# Fitting an antibody to an acidic beta-sheet face

The target, an Ig-like domain-containing protein from a Marinimicrobia bacterium, posed a problem of mixed chemistry. Its strands presented acidic side chains among small polar residues and hydrophobic ones. A binder had to cover the greasy parts without stranding charged groups away from water or a partner.

Target sequence: MNNRIVPLLLFIGFAFWSCGNNAPVITSLTADPETTSIGGTVLLTCNAHDEEDESFDYTWDCTLGTIIGDGNTATWTAPDETGVFSISCEVMDSDHGNAIETIDIMVIMDIIAS

Starting antibody Fv: VH: QVQLQQSRAELARPGASVKMSCKASGYTYTSYRFQWVKQRPGQALEWIGYINIEKGKTKNNQKFKDKATLTADKSSSTAYMQLSSLTSDDSAVYYCARRGIFDTYWGQGTTLTVSS VL: DIVLTQSPAILSVTPGDSVSLSCRASQSVNIHLHWYQQRSHESPRLLITYANMLASGIPSRFSGNGSGTDFTLNINSVETEDFGMYFCQQTFIFPWTFGGGTKLEIK

Computed backbone of the complex, before any changes:
Amino acid sequence: MNNRIVPLLLFIGFAFWSCGNNAPVITSLTADPETTSIGGTVLLTCNAHDEEDESFDYTWDCTLGTIIGDGNTATWTAPDETGVFSISCEVMDSDHGNAIETIDIMVIMDIIAS
Amino acid sequence: QVQLQQSRAELARPGASVKMSCKASGYTYTSYRFQWVKQRPGQALEWIGYINIEKGKTKNNQKFKDKATLTADKSSSTAYMQLSSLTSDDSAVYYCARRGIFDTYWGQGTTLTVSS
Amino acid sequence: DIVLTQSPAILSVTPGDSVSLSCRASQSVNIHLHWYQQRSHESPRLLITYANMLASGIPSRFSGNGSGTDFTLNINSVETEDFGMYFCQQTFIFPWTFGGGTKLEIK
């Protein structure tokens, strides 16, 4: 066996990890449900990780409606109108950088009376 | 409409301390960061720091770590900044701004004059 | 600290002209770049957030583009109320920093 295999493995490993900064990474932003009615509620979950620290500041905001966050989760109450509305989560670690993700929620009118 | 009302102008002596306030109104409760910004006459804006009002967590510009102390009262939606050991270099207009993701709302500014 | 360099420092124009203002970061700030207007004796006002998102209540003659290190604020058909200072701010890496500003003045 010759020596070429050992140098290649070392370079691949180190090069990959040297490209990261200390900014957090959002791995998912989910909504349950993704479609609701006027005044309906949606539960959002933002999952993030950081190579250094998992203690994050979460900021939630929306284009319309009311959002109340509690760490990596939030409750959105849809506005009194139909359409597609954006909800964003920004994640900041204690030292460096931030990440942001956005999800769209569809608001429809329930026209079926029982 | 979101409104930020800052406390009135301050006149202080060198070596004193002052505490400014920034009260937010006109919105449904959401989690936010209040940033504080210094502007000396004819100069650019300087970021002092922010406070996450929900958790009281702060992040300060190291330049101001011994100058400015940021606090908040979540129940009244009010952010505070205390400036200590005042010098004439602290004479400026100080702004608070409530930073969201889609909007940022600014207060009217509080003018601080430090004179002997 | 990330330095934001705005150019030009002063831009003299006639109402109706279209202009572009530049903000260059000393290192990448991804899309975490915001634009503010400050008229004489007023507090700043958000125009553009996250490089290209128009803030609520801002006229569509304002637009932004860019990512990484190079960002542009565009004003189509400048109006008399647009004269004043324009600042960029990055919120990617602490400490958050502002550019030195561009003064938009009447020719």

H: and L: mark the binder's heavy and light chains, and unprefixed residues belong to the target. Numbering is sequential along each chain. All structures and binding effects were computed rather than measured, and could be mistaken. Each trial was built on and compared with the baseline, the best design up to that point.

## Trial 1: L:phenylalanine 94 to tryptophan, L:tryptophan 96 to proline

This variant had lower predicted affinity than the baseline. Both original rings, in CDR-L3, had packed against Met92. L:Trp94 only grazed Ser94 and Asp95, and L:Pro96 made no lasting contact. The antibody shifted, gaining some heavy-chain contacts but losing light-chain backbone hydrogen bonds to Gly97 and Asn98. Uncovering the methionine probably contributed to the loss.

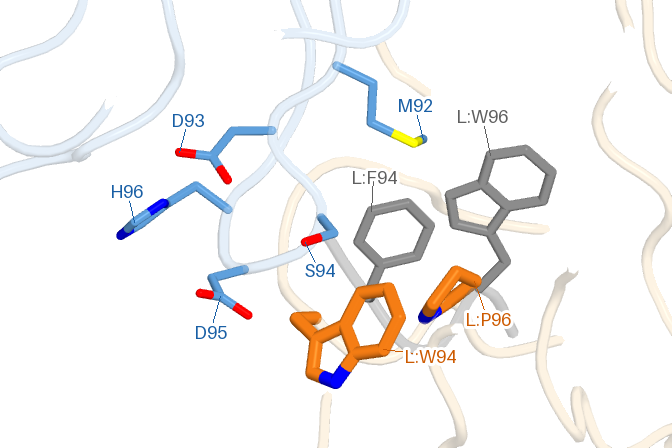
L:phenylalanine 94 to tryptophan and L:tryptophan 96 to proline near Met92, Ser94 and Asp95, with old side chains gray, new ones orange and target residues blue. The close-ups each come from a single predicted structure, whose polar contacts are dashed; the discussion ignores those that don't recur across predictions.

## Trial 2: H:glycine 100 to glutamate, H:isoleucine 101 to phenylalanine

With these substitutions, the binder was predicted to bind far worse. In CDR-H3, H:Gly100 had lain beside Asp61, while H:Ile101 packed on Asp61, Ser88, Cys89, Glu90 and Ile100. The variant could not be placed reliably, so charge repulsion from Asp61 and crowding by the ring remained conjectures.

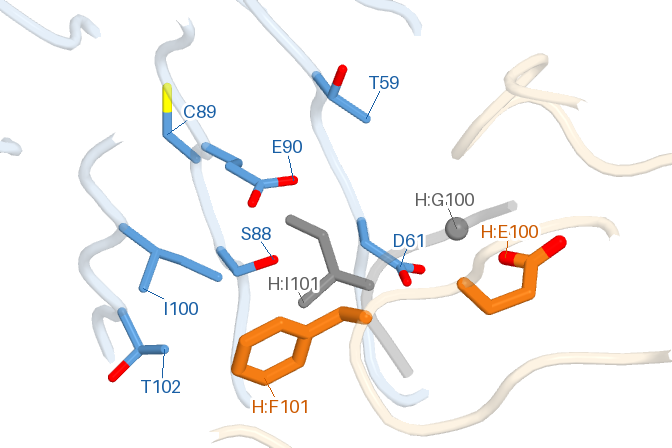
H:glycine 100 to glutamate and H:isoleucine 101 to phenylalanine near Asp61, Ser88 and Glu90.

## Trial 3: H:arginine 33 to lysine, L:tyrosine 50 to histidine

Predicted binding improved with this pair, which became the baseline. In CDR-H1, H:Lys33 kept the arginine's hydrogen bond to Thr59 and packing on Met92, but formed its salt bridge with Asp57 instead of Glu90. L:His50, in CDR-L2, bonded to Glu90 and packed on Ile100 as the tyrosine had. H:Tyr32 also settled against Asp61. The redirected charge may have helped, though neither substitution was tested alone.

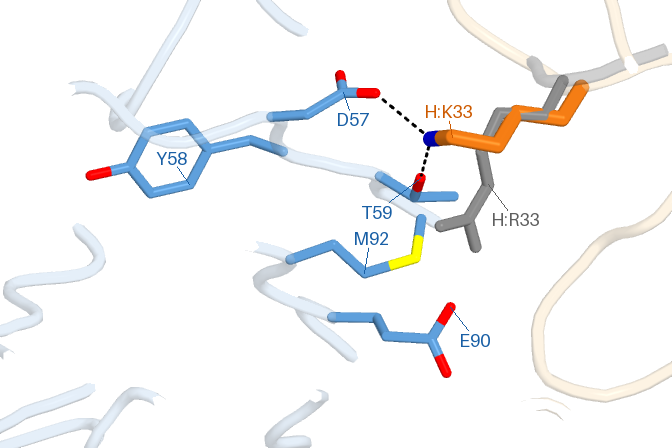
H:arginine 33 to lysine with Asp57, Thr59, Glu90 and Met92.

## Trial 4: H:tyrosine 32 to histidine, H:lysine 59 to asparagine

Here predicted binding worsened. H:Tyr32 had both packed on Asp61 and hydrogen-bonded to it, and the shorter histidine did neither. H:Asn59, in CDR-H2, preserved the lysine's bond to the Ser94 backbone. The lost tyrosine contact seemed the likelier cause, although a positive charge was also removed and H:Phe102 slipped off Ser86.

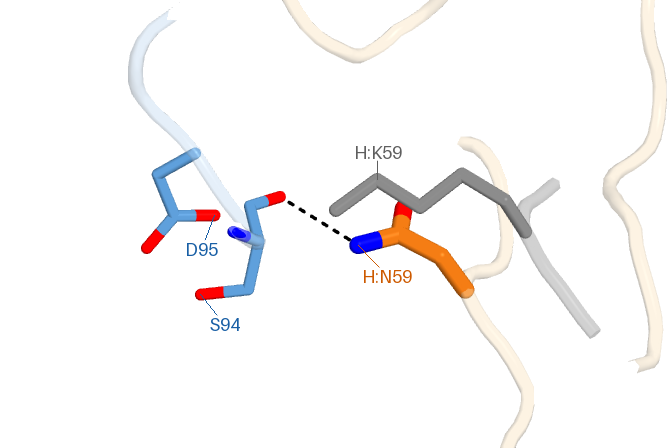
H:lysine 59 to asparagine beside Ser94 and Asp95.

## Trial 5: H:isoleucine 101 to leucine, L:isoleucine 31 to serine

The variant's computed affinity fell below the baseline's. H:Leu101 reproduced the isoleucine's packing and its backbone hydrogen bond to Asp61. In CDR-L1, L:Ile31 had only brushed Ile100, and serine made no stable contact. These small differences did not explain the decline.

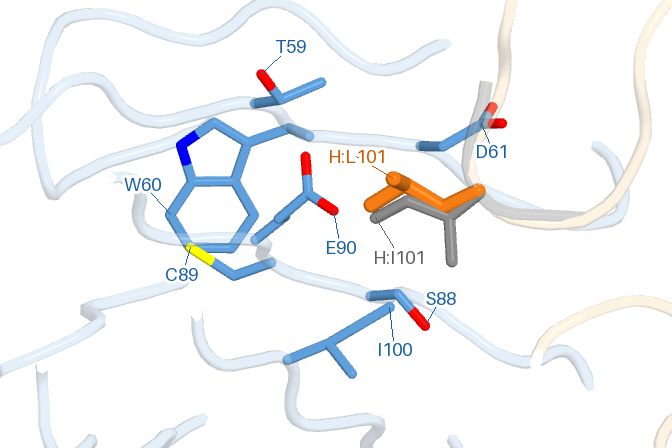
H:isoleucine 101 to leucine among Thr59, Asp61, Ser88, Glu90 and Ile100.

## Trial 6: L:histidine 32 to lysine, L:isoleucine 93 to histidine

Carrying this pair, the binder was expected to bind less well. L:Lys32 gained a salt bridge with Glu90 and still bonded to Asn98, but gave up the histidine's bond to that residue's backbone and its packing on Asn98, Ala99 and Ile100. L:His93 lost only a faint contact with Gly97. An ion pair apparently could not repay the loss of a ring lying along the strand.

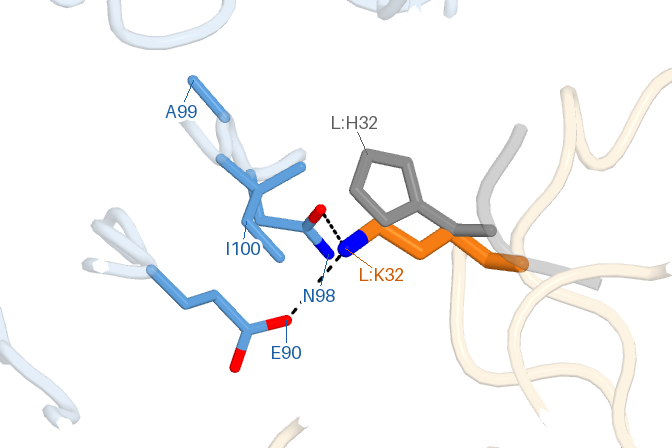
L:histidine 32 to lysine with Glu90, Asn98, Ala99 and Ile100.

## Trial 7: H:tyrosine 50 to lysine, H:phenylalanine 102 to leucine

Relative to the baseline, modelled binding deteriorated sharply. H:Lys50 turned a marginal position into a salt bridge with Asp57. However, H:Phe102 had spread across Asp61, Cys62, Thr63, Ser86 and Ser88, whereas leucine packed only on Thr63, keeping the backbone bond to Asp61. H:Tyr32 also left Asp61, and H:Lys33 left Met92. Lost packing plausibly outweighed the added charge.

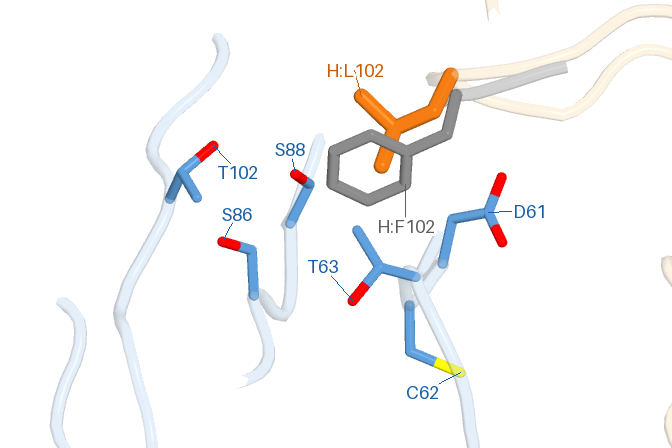
H:phenylalanine 102 to leucine over Asp61, Cys62, Thr63, Ser86 and Ser88.

## Trial 8: L:histidine 32 to phenylalanine, L:phenylalanine 92 to histidine

This exchange improved predicted binding and was carried forward. L:Phe32 surrendered the histidine's hydrogen bonds but kept its packing on Asn98, Ala99 and Ile100, and reached Glu90 too. L:His92 traded packing on Gly97 and Asn98, and a backbone bond to Gly97, for a hydrogen bond to Asn98. The pair may have divided the work well, with a nonpolar ring on Ile100 and a polar one at Asn98.

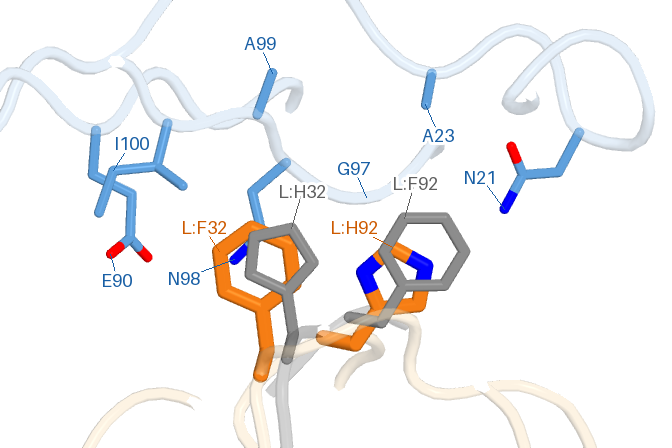
L:histidine 32 to phenylalanine and L:phenylalanine 92 to histidine near Gly97, Asn98 and Ile100.

## Trial 9: H:phenylalanine 102 to leucine, L:phenylalanine 32 to leucine

Predicted affinity dropped steeply in this variant. H:Leu102 packed on Asp61 and Thr63 but missed Cys62, Ser86 and Ser88, and L:Leu32 no longer reached Glu90. Despite new contacts elsewhere, both H:Tyr32 and the H:Ile101 backbone lost their bonds to Asp61. As in trial 7, a branched side chain seemed a poor substitute for the broad face of H:Phe102, though it again had a partner substitution.

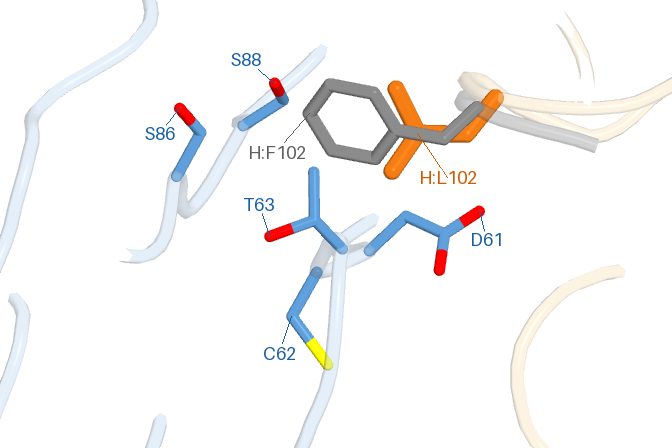
H:phenylalanine 102 to leucine beside Asp61, Thr63 and Ser88.

## Trial 10: H:tyrosine 32 to tryptophan, L:isoleucine 31 to proline

With these in place, binding was predicted to be weaker. H:Trp32 lost the tyrosine's packing and hydrogen bond at Asp61, while L:Pro31 grazed Ile100 as before. H:Asp103 also came close to the like-charged Asp61. Since neither histidine nor tryptophan held the contact, the reach of tyrosine's hydroxyl probably mattered more than aromatic character alone.

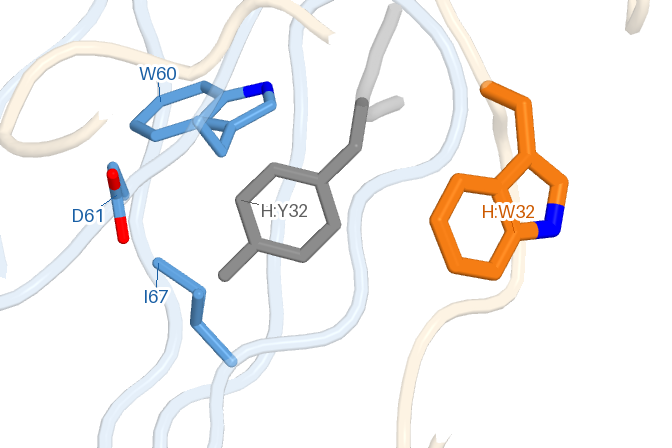
H:tyrosine 32 to tryptophan near Trp60, Asp61 and Ile67.

## Trial 11: H:isoleucine 101 to tyrosine, L:phenylalanine 32 to leucine

Computed binding deteriorated greatly. H:Tyr101 kept the backbone bond to Asp61 and packed on Ser88, Ile100 and Thr102, but no longer on Thr59, Asp61, Cys89 or Glu90. L:Leu32 lost steady contact with the target, and L:His50 lost its bond to Glu90. The tyrosine may have been too large for the isoleucine's seat, disturbing the neighbouring light chain.

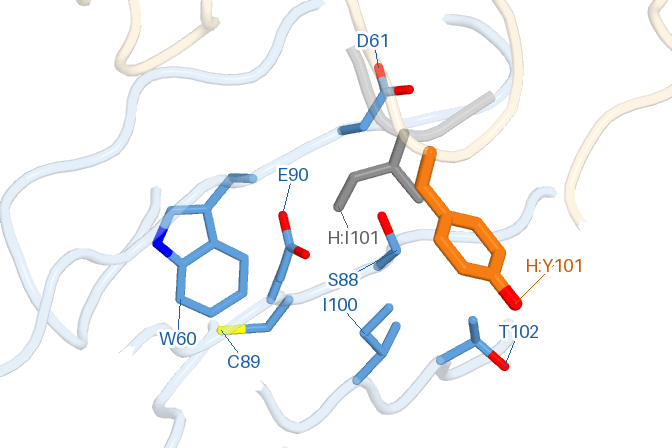
H:isoleucine 101 to tyrosine with Asp61, Ser88, Glu90, Ile100 and Thr102.

## Trial 12: H:glycine 100 to histidine, L:histidine 92 to tyrosine

The predicted consequence was much weaker binding. H:His100 packed on and bonded to Asp61, which glycine had barely reached, but H:Tyr32 lost those same interactions. L:Tyr92 packed on Ala23 and Asn98, and bonded to Asn98 backbone to backbone. The new contacts may have come at the cost of displacing H:Tyr32 or straining a loop that relied on glycine's flexibility.

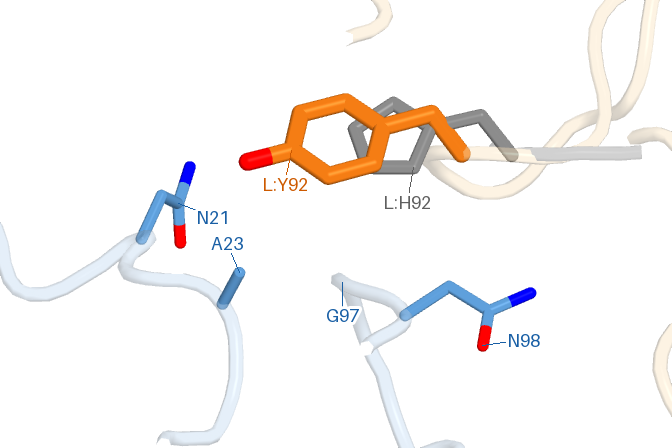
L:histidine 92 to tyrosine near Ala23, Gly97 and Asn98.

## Trial 13: H:arginine 99 to asparagine, L:isoleucine 31 to methionine

This variant roughly matched the baseline in predicted affinity and was not retained. H:Arg99 had formed a salt bridge with Glu90 in the starting design, but by now touched it only lightly, so asparagine's lack of contact apparently cost little. L:Met31 skimmed Ile100 much as isoleucine had.

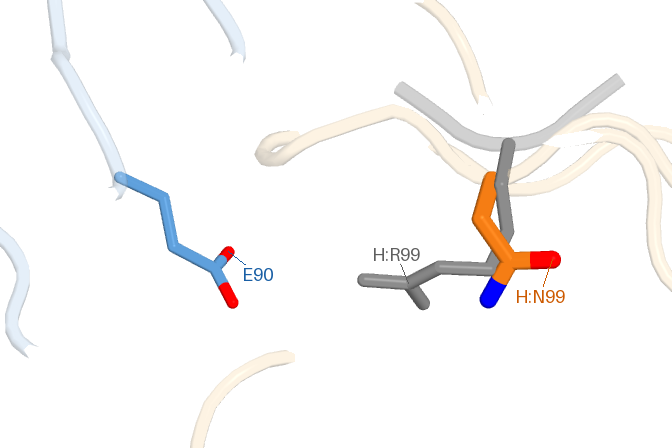
H:arginine 99 to asparagine near Glu90.

## Trial 14: H:threonine 30 to serine, L:asparagine 30 to methionine

With this pair, the binder was expected to bind about as well, and the baseline stood. H:Ser30 lost the threonine's hydrogen bond to the Gly69 backbone, keeping only glancing contacts. L:Met30 brushed Asn98, where asparagine had made no regular contact. Both positions appeared peripheral.

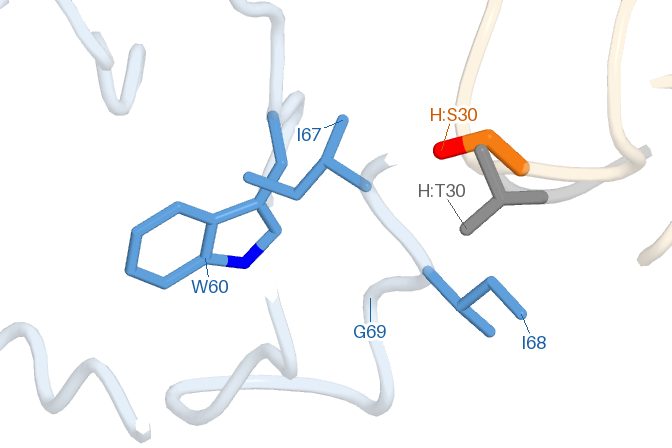
H:threonine 30 to serine near Trp60, Ile67 and Gly69.

## Trial 15: H:glycine 100 to tyrosine, L:histidine 50 to asparagine

Modelled binding deteriorated markedly. H:Tyr100 packed on Asp61, and once more H:Tyr32 lost its hold there. L:Asn50 gave up the histidine's bond to Glu90 and most of its contact with Ile100, while L:Phe32 drew away from Glu90. Either substitution could have been responsible, but every replacement of H:Gly100 had accompanied a large predicted loss, suggesting little room for a side chain.

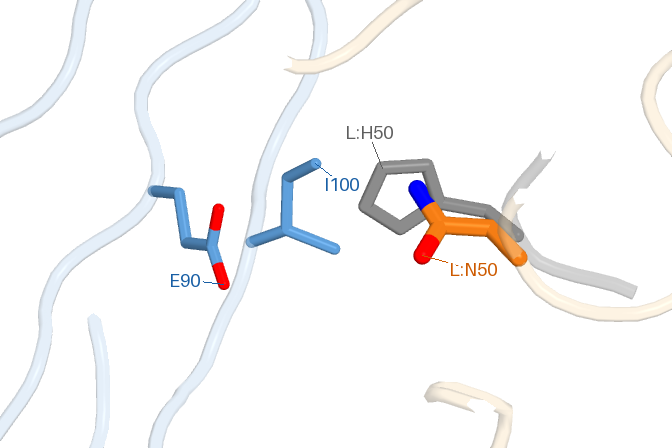
L:histidine 50 to asparagine with Glu90 and Ile100.

## Trial 16: H:isoleucine 101 to leucine, L:isoleucine 31 to leucine

Predicted binding improved here, and the pair entered the baseline. H:Leu101 again kept the isoleucine's contacts, L:Leu31 made no persistent contact, and both L:Phe32 and L:His50 let go of Glu90. The contacts did not account for the gain. H:Leu101 had fared worse in trial 5, with L:Ser31 and an earlier baseline, so its value could not be separated from its context.

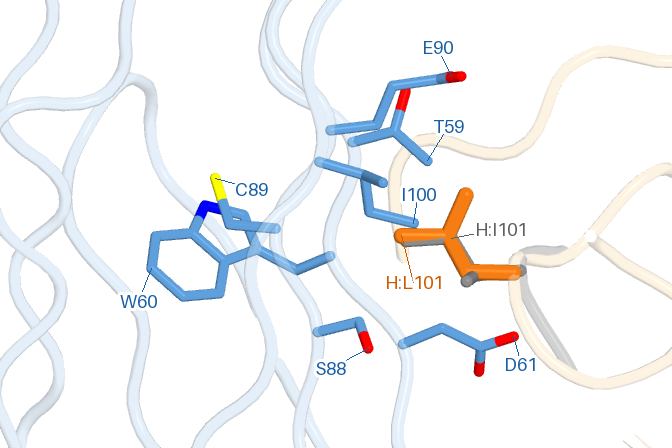
H:isoleucine 101 to leucine with Asp61, Ser88, Cys89, Glu90 and Ile100.

## Trial 17: L:asparagine 30 to glutamate, L:phenylalanine 94 to tryptophan

This variant's predicted affinity was far below the baseline's. L:Glu30, like the asparagine, had no steady partner, and L:Trp94 still packed on Met92. Farther away, H:Tyr50 gained Met92, but H:Thr28 left Thr66 and H:Tyr32 left Asp61. The larger ring may have tilted the antibody, or the added negative charge may have been unwelcome near an acidic target.

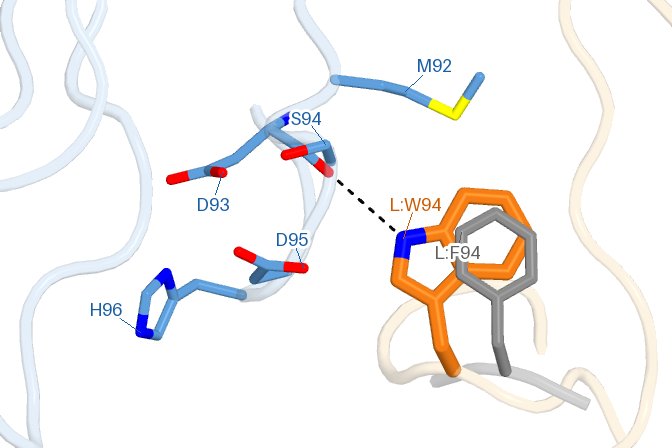
L:phenylalanine 94 to tryptophan near Met92, Ser94 and Asp95.

## The resulting design

The best design came from trial 16 and carried H:Lys33, H:Leu101, L:Leu31, L:Phe32, L:His50 and L:His92. It was predicted to bind far better than the starting antibody, with a confidently modelled interface.

Final sequence: VH: QVQLQQSRAELARPGASVKMSCKASGYTYTSYKFQWVKQRPGQALEWIGYINIEKGKTKNNQKFKDKATLTADKSSSTAYMQLSSLTSDDSAVYYCARRGLFDTYWGQGTTLTVSS VL: DIVLTQSPAILSVTPGDSVSLSCRASQSVNLFLHWYQQRSHESPRLLITHANMLASGIPSRFSGNGSGTDFTLNINSVETEDFGMYFCQQTHIFPWTFGGGTKLEIK

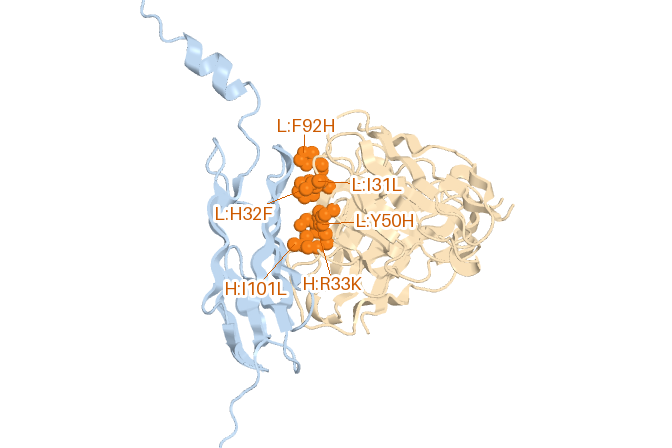
The final complex, with the target pale blue, the binder pale orange and side chains that differ from the start as orange spheres.

## What the target wanted from a binder

The predictions favored a close fit around Asp61: glycine at H:100, leucine or isoleucine at H:101, and phenylalanine spread over the strands at H:102. The backbones of the last two bonded to Asp61, as did H:Tyr32, whose contact was lost in many of the poorer variants.

Around this core, the favored design set H:Lys33 against Asp57 and Thr59, L:Phe94 and L:Trp96 against Met92, the rings of L:Phe32 and L:His50 against Ile100, and L:His92 and the L:Thr91 backbone against Asn98. H:30, H:99 and L:30 seemed to tolerate some uncharged replacements.

Because the substitutions came in pairs, individual effects remained inferences. With that caution, the predictions argued against a side chain at H:100, an aromatic ring at H:101, leucine at H:102 or L:32, tryptophan at L:94, added acidic residues, and salt bridges bought at the expense of packing.